Cgi121 is a small regulatory protein from the archaeon Methanocaldococcus jannaschii. The site considered here combines a helix, a neighboring strand and nearby loops, where charged side chains surround a hydrophobic patch.

Target sequence: MIIRGIRGARINNEIFNLGLKFQILNADVVATKKHVLHAINQAKTKKPIAKSFWMEILVRASGQRQIHEAIKIIGAKDGNVCLICEDEETFRKIYELIGGEIDDSVLEINEDKERLIREIFKIRGFGNVVERVLEKIALIELKKE

Starting antibody Fv: VH: QVQLQESGPGLVKPSETLSLTCTVSGFSISSHRLHWVRQAPGKGLEWLGVIDRKGNTHYNTPFTSRLTISVDTSKNQFSLKLSSVTAADTAVYYCARSAHNALLHWGQGTLVTVSS VL: EIVLTQSPDFQSVTPKEKVTITCRASQSIEFFLHWYQQKPDQSPKLLIKHASILESGIPSRFSGSGSGTDFTLTINSLEAEDAATYYCQQYDNIPYTFGQGTKLEIK

Computed backbone of the complex, before any changes:
């Protein structure tokens, strides 16, 4: 499984019609690679909310139980993305179509990104924003359907 | 028609600041990242750093305290400043434009000699 | 930092021979490697992207292969104009690094 940040990607919805095993997230909402790794672990170990493992990653990373809200919150758009692929061949195929440049720094926290993440995940008070996001996505199990 | 051209003084004294400009034409500076690479005489290539159109930079570790890369989009120019130079900084300096992290278009290079 | 080690450092070659240059990474870089050619007194020129993709305008006698830590540049029928220094470059992680170079000369 390959997880990379990409700067300057262009999203074409046709990538979702290729039958490839991948997920792509809005990196501006991703709280480091830790956030993604925790969402992947939940997708492997928790009772599924979505019908596919790859959609489950997006749902878990969003902290939402409703798929349409999850896509709205963390679904990829043009710009900085986090690409998650089953293998190298899948990664190469998607990367050729979306372009951009490999740059894992887009997954890191900066001041502007921290403000956005705190707003989206409804995080108040002091503390490490990454740890707060991990708490929010872990609490999905306690939310009503 | 994409062209990159390095310019600056060919001779710099030790302890002073090496300053170079890369002037670009044939593409919009706003759509691509610019890299600086150097090559000491008879040696291999050394990546120095990269800048995007918004001024975001990444520097090679040995240079983080001495290197500044900047952009002037109104002039289609990128600049490199390397402070506190020594003879070890004598090299041909290249600017290059990337696509898919590949250095696709290179300037001709400019030799900078650090000598008293 | 990811270290790239090329082999050989230097090779004297005969036209029309098959030439193989290797690049070894100090850790897995998957397919995130490019190859460049540099002729004397010239800027480097991109040959191969993503370990194996031939850049537009590059002759088909050039090819690249490998993944992980071991990569190969092949010239299937060397021509005199291929006398140059060849560099691999990784883009898996900042800082980007180059191999030390492989110089090919014609006998």
């Amino acid at each position: 499984m390959i997880i990379r940040g990409i700067r300057g990607a262009r999203i074409n919805n046709e990538i979702f019609n290729l039958g490839l095993k991948f997920q792509i997230l809005n990196a501006d909402v991703v709280a480091t690679k830790k956030h993604v790794l925790h969402a992947i672990n939940q997708a492997k170990t928790k009772k599924p909310i979505a019908k596919s493992f790859w959609m489950e990653i997006l749902v878990r990373a969003s902290g939402q139980r409703q798929i349409h809200e999850a896509i709205k919150i963390i679904g990829a758009k043009d710009g900085n993305v986090c690409l998650i692929c089953e293998d190298e061949e899948t990664f190469r195929k998607i990367y050729e179509l979306i372009g951009g440049e490999i740059d894992d720094s887009v997954l890191e926290i900066n001041e502007d990104k921290e403000r956005l993440i705190r707003e989206i995940f409804k995080i108040r008070g002091f503390g490490n924003v990454v740890e707060r996001v991990l708490e929010k996505i872990a609490l999905i199990e306690l939310k009503k359907e | 028609q994409v062209q990159l051209q390095e310019s600056g003084p060919g001779l710099v004294k030790p302890s002073e600041t090496l300053s170079l400009t890369c002037t670009v034409s044939g593409f919009s500076i706003s759509s691509h990242r610019l890299h600086w690479v150097r090559q000491a005489p008879g040696k291999g290539l050394e990546w120095l750093g990269v800048i995007d159109r918004k001024g975001n930079t990444h520097y090679n570790t040995p240079f983080t305290s001495r290197l500044t890369i900047s952009v002037d989009t109104s002039k289609n120019q990128f600049s490199l400043k390397l402070s506190s130079v020594t003879a070890a900084d004598t090299a041909v300096y290249y600017c290059a434009r990337s696509a898919h992290n590949a250095l696709l278009h290179w300037g001709q290079g400019t030799l900078v000699t650090v000598s008293s | 930092e990811i270290v790239l080690t090329q082999s050989p450092d230097f090779q004297s070659v005969t036209p029309k021979e098959k030439v193989t240059i290797t690049c070894r990474a100090s850790q897995s870089i998957e397919f995130f490697l490019h190859w460049y050619q540099q002729k004397p007194d010239q800027s480097p020129k991109l040959l191969i992207k993503h370990a194996s993709i031939l850049e537009s305008g590059i002759p088909s006698r050039f090819s690249g292969s490998g993944s992980g830590t071991d990569f190969t540049l092949t010239i299937n029928s060397l021509e005199a104009e291929d006398a140059a220094t060849y560099y691999c470059q990784q883009y898996d992680n900042i800082p980007y690094t180059f191999g030390q170079g492989t110089k090919l000369e014609i006998k």

All structures and outcomes were computed rather than measured, so every binding effect is a prediction. Antibody residues are marked HC (heavy chain) or LC (light chain) and numbered sequentially along each chain; unmarked residues belong to the target.

At the start, LC F31, LC F32 and LC Y91 covered the patch around F91 and I102. HC R33 formed salt bridges with E101 and D103, and LC D92 with R4. Each round modified the baseline, the best design so far.

Round 1 tried HC N56->W + HC N101->K + LC Y96->L, and the antibody was predicted to bind far worse. HC N101 had hydrogen-bonded to Y95 and the I102 backbone, a role that a long, charged lysine may fill poorly. The variant had no reliable pose, leaving its new contacts unknown.

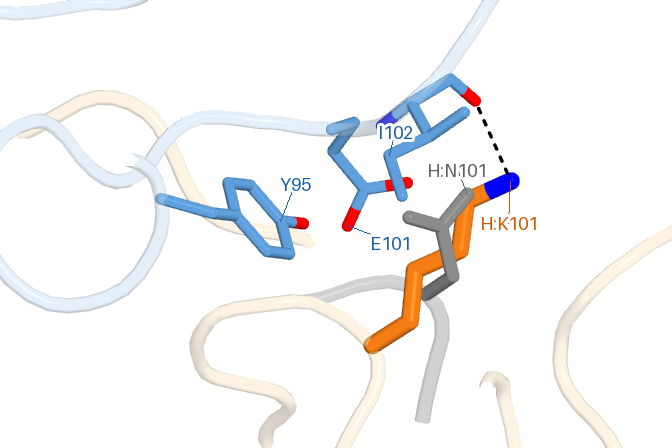
HC N101->K near Y95, E101 and I102, with the old side chain gray, the new one orange and target residues blue. Each close-up shows one of several predicted models, with close polar atoms joined by dashes; the text follows the consensus of the predictions, so the two can differ.

In round 2, HC S98->Y + LC Y91->F was likely a large setback. HC S98 had hydrogen-bonded to E101, and LC Y91 had rested against I102. One position gained a ring and the other lost a hydroxyl, but the model was too uncertain to show either effect.

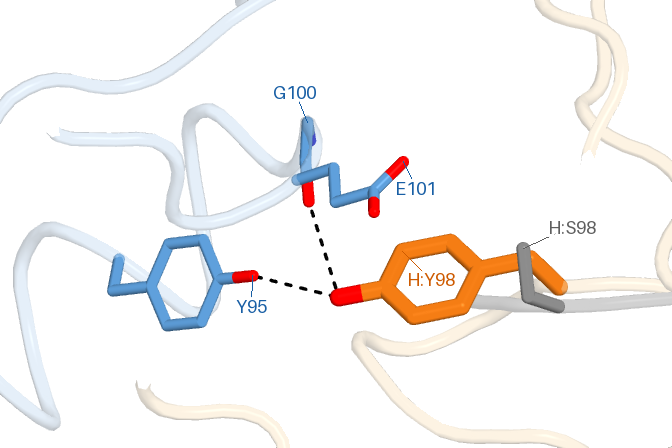
HC S98->Y near Y95, G100 and E101, with the old binder overlaid on the new pose.

Under round 3's HC R33->Y + HC H100->S + HC N101->F, predicted affinity fell steeply. This removed the charge facing E101 and D103, a ring lying against Y95 and G99, and a hydrogen-bonding amide. No dependable pose emerged.

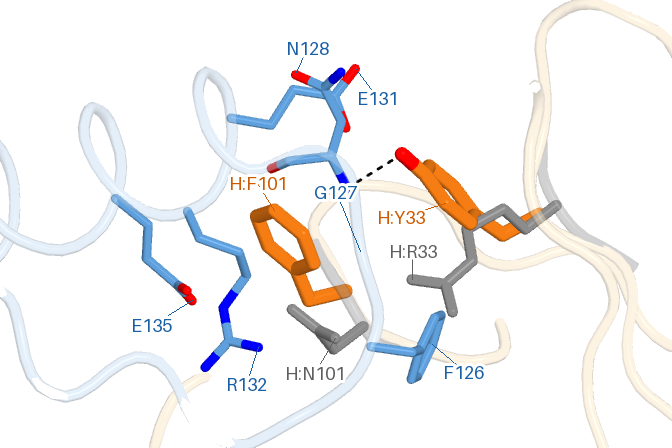
HC R33->Y + HC N101->F with F126, E131 and R132, the old binder overlaid on the new pose.

With HC D52->N + LC S52->R in round 4, binding was expected to be worse. Neutral asparagine could not preserve the salt bridge from HC D52 to R7, while LC S52 had only grazed R92. Where the new side chains settled was unclear.

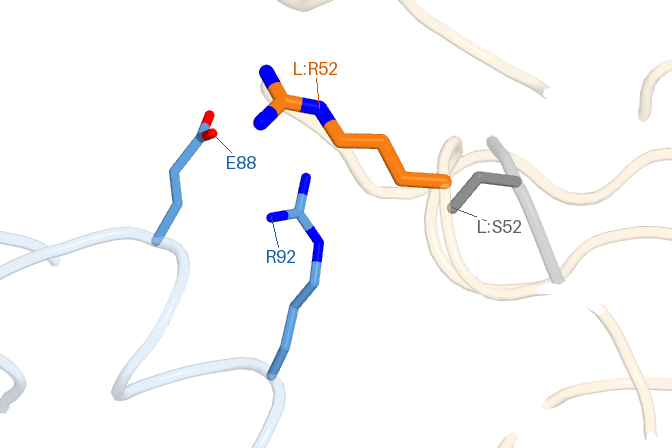
LC S52->R near E88 and R92.

Round 5's HC R33->Y + HC N101->Y + LC H50->E was a major predicted setback. Beyond replacing two polar heavy-chain contacts with bulky rings, it put an acid where LC H50 had made a backbone hydrogen bond with R92. That helix carries several glutamates, so repulsion was possible, though no trustworthy pose confirmed it.

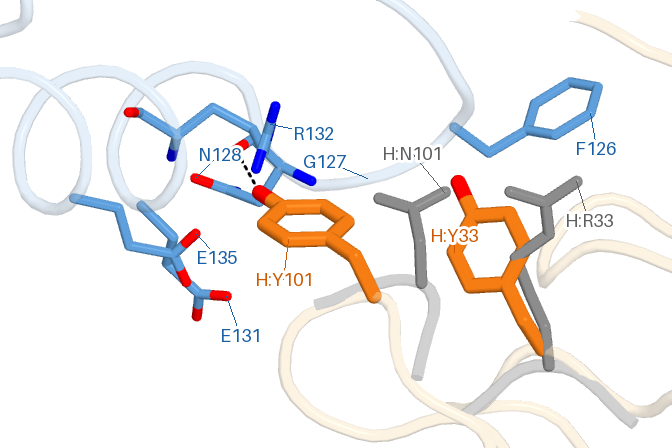
HC N101->Y + HC R33->Y with F126, E131 and R132, the old binder overlaid on the new pose.

Under HC D52->Q + HC H100->N in round 6, modelled affinity dropped sharply. Neutral amides replaced the acid paired with R7 and the ring against Y95. Lost charge and packing may both have mattered, but the new geometry was unresolved.

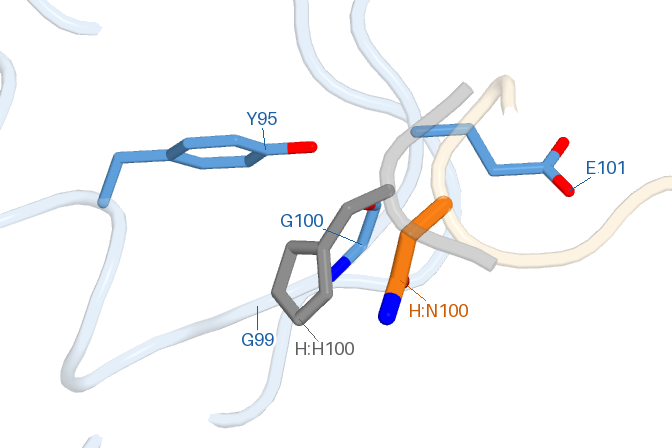
HC H100->N near Y95, G99, G100 and E101.

Round 7 put HC D52->W + HC H100->Y at the same positions, and the antibody was predicted to bind worse. Tyrosine could in principle preserve packing against Y95, whereas tryptophan could not form a salt bridge with R7. The pose again remained doubtful.

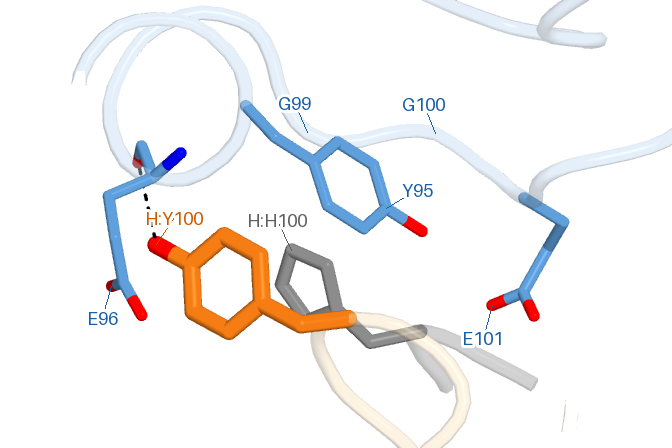
HC H100->Y near Y95, E96 and G99.

In round 8, HC A99->W + HC N101->Y + LC H50->E was likely a severe setback. HC A99 had only brushed E101, and the new contacts could not be established. The other two substitutions also appeared in round 5, making them the natural suspects.

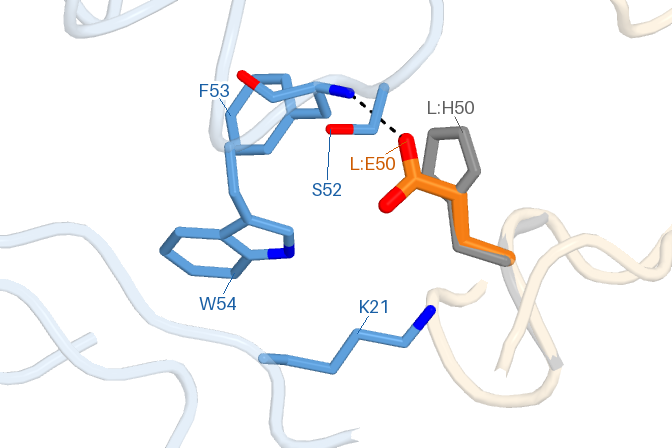
LC H50->E with K21, S52, F53 and W54, the old binder overlaid on the new pose.

Under round 9's HC S98->A + LC H50->Q, computed affinity went far down. Alanine lacked the hydroxyl that had bonded to E101, and glutamine replaced the ring beside R92. Without a settled pose, the cause stayed open.

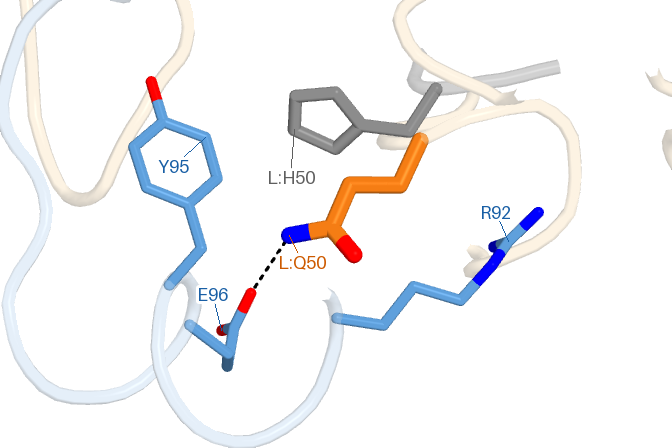
LC H50->Q near R92, Y95 and E96.

With HC H58->Y + LC Y91->F in round 10, binding was expected to be much worse. HC H58 had hydrogen-bonded to S105, and LC Y91 had lain against I102. No reliable structure explained the result, though round 2 had removed the same light-chain hydroxyl.

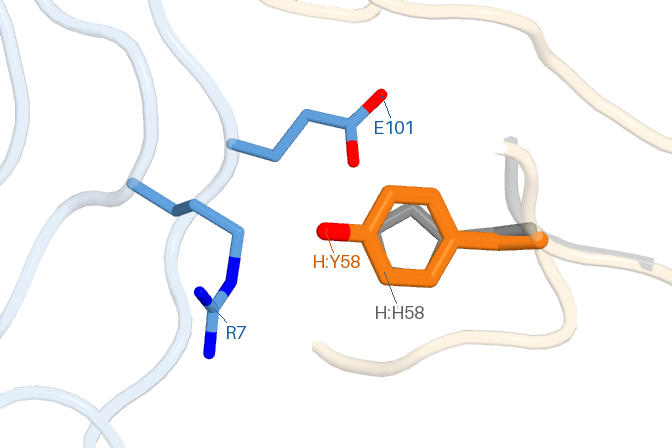
HC H58->Y with R7 and E101, the old binder overlaid on the new pose.

In round 11, HC A99->Q + HC H100->Q + LC N93->S was likely an improvement, and it became the baseline. Both glutamines made backbone hydrogen bonds with E101, as did HC N101. HC Q100 kept the histidine's packing against Y95 but left G99. LC S93, like its predecessor, only skimmed R4, while LC F31 added a backbone hydrogen bond with E88. A closer fit of the heavy-chain loop along E101 plausibly helped, although no substitution was tested alone.

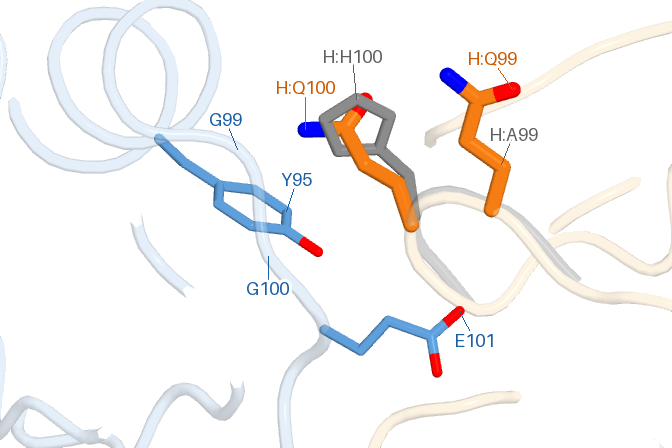
HC H100->Q + HC A99->Q near Y95, G99, G100 and E101.

Under round 12's HC Q100->Y + LC S52->Y + LC D92->Y, predicted affinity went down. HC Y100 lay against Y95 and G99 but lost the backbone bond with E101, and LC Y92 gave up the salt bridge to R4. LC Y52 gained packing and a hydrogen bond with R92, apparently too little to offset these losses and other broken backbone bonds.

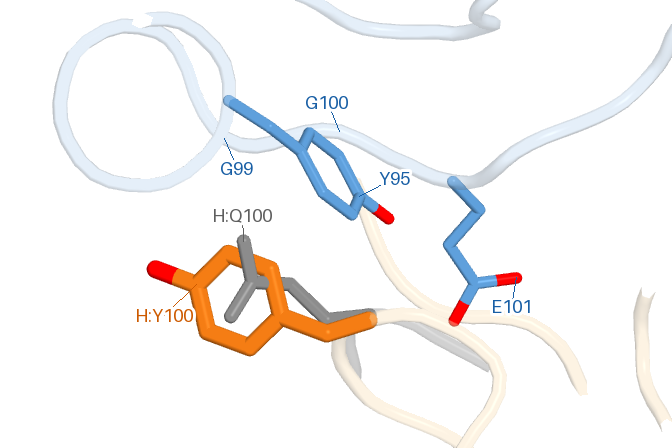
HC Q100->Y near Y95, G99, G100 and E101.

With LC S52->R + LC I94->K in round 13, the antibody was predicted to bind slightly better, and both substitutions were kept. Each turned a nearly idle position into a salt bridge: LC R52 reached E89, and LC K94 reached D103. The gain may have been small because LC R52 also pressed against the positive R92, the HC D52 bridge to R7 disappeared, and HC Q99 and HC N101 lost their backbone bonds with E101.

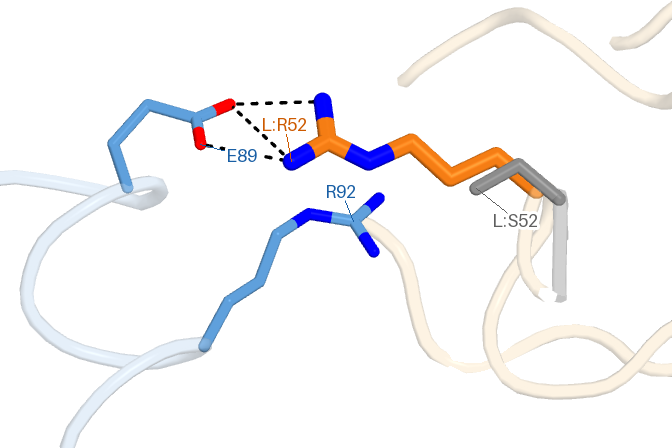
LC S52->R near E89 and R92.

Round 14's HC D52->N + HC S98->Y + LC Y91->F was a large predicted setback. HC Y98 exchanged serine's bond to E101 for hydrogen bonds to Y95 and the G100 backbone, while HC N52 made only glancing contacts. LC F91 loosened from I102, HC R33 lost its bridge to E101, and HC N101 released the I102 backbone. Those losses probably outweighed the new bonds.

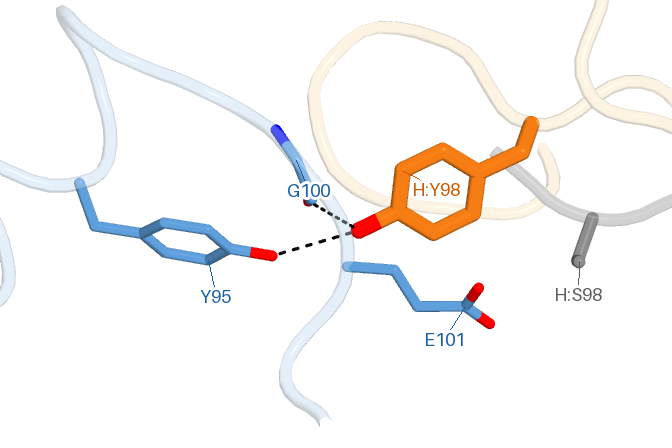
HC S98->Y near Y95, G100 and E101.

Under HC N56->S + HC S98->Y + LC Y96->W in round 15, modelled affinity went up, giving a new baseline. HC Y98 again bonded to Y95 and the G100 backbone, and now also nestled against G100 and E101. LC W96 packed against E101, where the tyrosine had made no steady contact, and HC H35 gained a hydrogen bond to the same glutamate. HC N101 shifted from the I102 backbone to that of Y95, while HC S56 stayed out of contact.

Both earlier designs with HC S98->Y had also carried LC Y91->F. The larger side chain therefore seemed to depend on its companions, perhaps needing LC Y91 retained or LC W96 added.

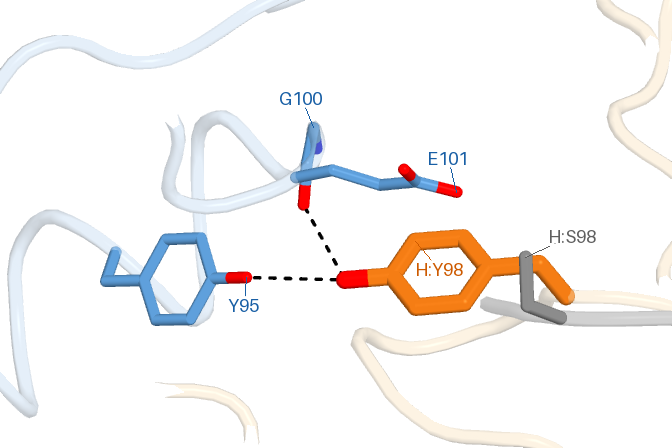
HC S98->Y near Y95, G100 and E101, with the old binder overlaid on the new pose.

With LC E30->G + LC I53->T in round 16, binding was expected to be about the same, and the baseline stood. Glycine dropped a salt bridge that LC E30 had by then formed with R4, and threonine lost most of isoleucine's contact with R92. New hydrogen bonds from HC S30 and HC S31 to R10 may have compensated.

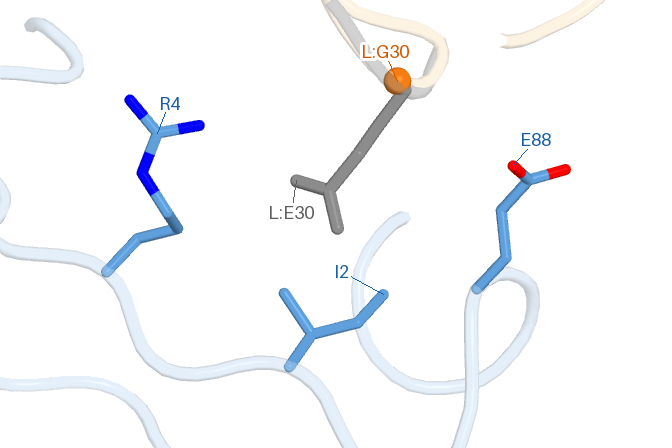
LC E30->G near I2, R4 and E88.

In round 17, LC E30->F + LC Y91->F + LC D92->E was likely a major setback. LC F30 lost the bridge to R4, but LC E92 kept its own, and LC F91 touched both Y95 and I102. Heavy-chain hydrogen bonds to R7 and E96 also vanished. Round 16 had tolerated the same losses, so the contacts did not explain this drop.

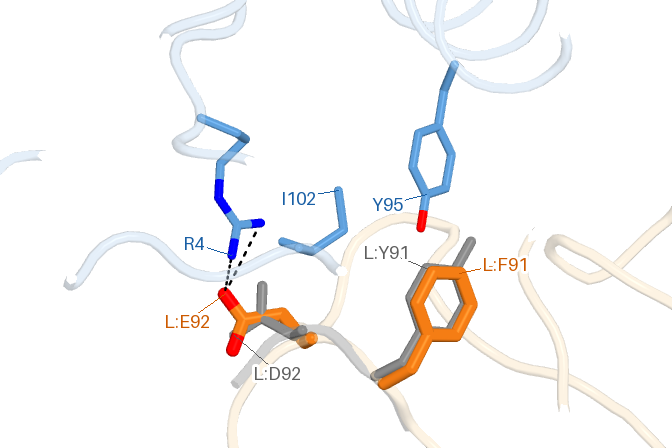
LC D92->E + LC Y91->F near R4, Y95 and I102.

Under round 18's HC D52->N + HC N101->D + LC R52->S, predicted affinity plunged. HC N101 had hydrogen-bonded to E96 and the Y95 backbone. Aspartate, similar in shape but lacking the amide donor, lost both bonds and put a negative charge beside E96. The salt bridges from LC R52 to E89 and LC K49 to E96 also went, suggesting a poorer charge match along the helix.

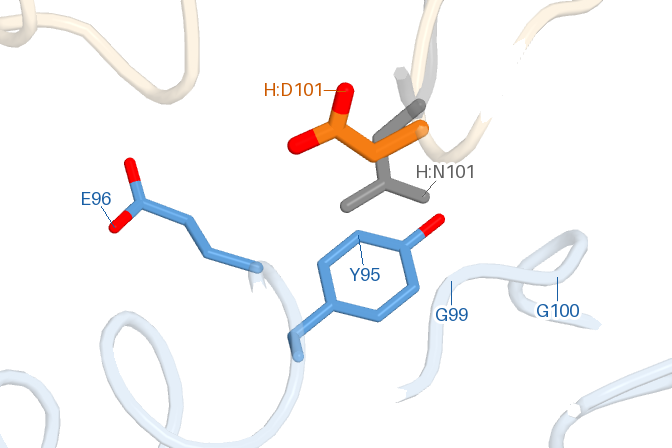
HC N101->D near Y95, E96, G99 and G100.

With HC R33->D + HC N101->V + LC Y91->V in round 19, the antibody was predicted to bind far worse. HC D33 faced E101 with a like charge where arginine had formed a salt bridge. HC V101 still touched Y95 but lost the amide's hydrogen bonds, and the shorter LC V91 scarcely reached I102. Any of these could have contributed.

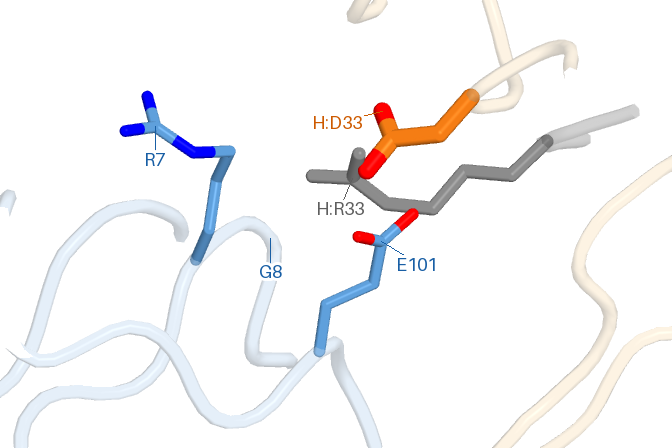
HC R33->D near R7, G8 and E101.

The best design was the round 15 baseline, predicted to bind far better than the start. It carried HC N56->S + HC S98->Y + HC A99->Q + HC H100->Q + LC S52->R + LC N93->S + LC I94->K + LC Y96->W.

Final sequence: VH: QVQLQESGPGLVKPSETLSLTCTVSGFSISSHRLHWVRQAPGKGLEWLGVIDRKGSTHYNTPFTSRLTISVDTSKNQFSLKLSSVTAADTAVYYCARYQQNALLHWGQGTLVTVSS VL: EIVLTQSPDFQSVTPKEKVTITCRASQSIEFFLHWYQQKPDQSPKLLIKHARILESGIPSRFSGSGSGTDFTLTINSLEAEDAATYYCQQYDSKPWTFGQGTKLEIK

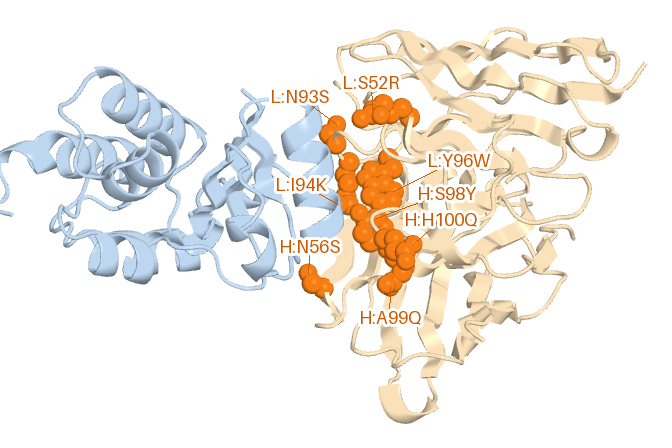
The final complex, with the target pale blue, the binder pale orange and side chains that differ from the start as orange spheres.

The predictions favored a binder that surrounds the target's E101, with positive charge from HC R33 and LC K94 (which had moved from D103), a hydrogen bond from HC H35, and aromatic packing from HC Y98 and LC W96. Along the helix, they favored a small neutral amide at HC N101 and a histidine at LC H50 for Y95 and E96, with basic LC K49 and LC R52 meeting E96 and E89. Aromatic LC F31, LC F32 and LC Y91 covered the hydrophobic patch, and an acid at LC D92 paired with R4.

They disfavored acids facing E96 or E101. Every design that replaced HC R33, HC N101, LC H50 or LC Y91 was predicted to be far worse, even when LC Y91 lost only its hydroxyl. Replacements of HC D52 also fared poorly, although its salt bridge was dispensable. Because these substitutions always came with others, they mark positions to leave alone until tested singly.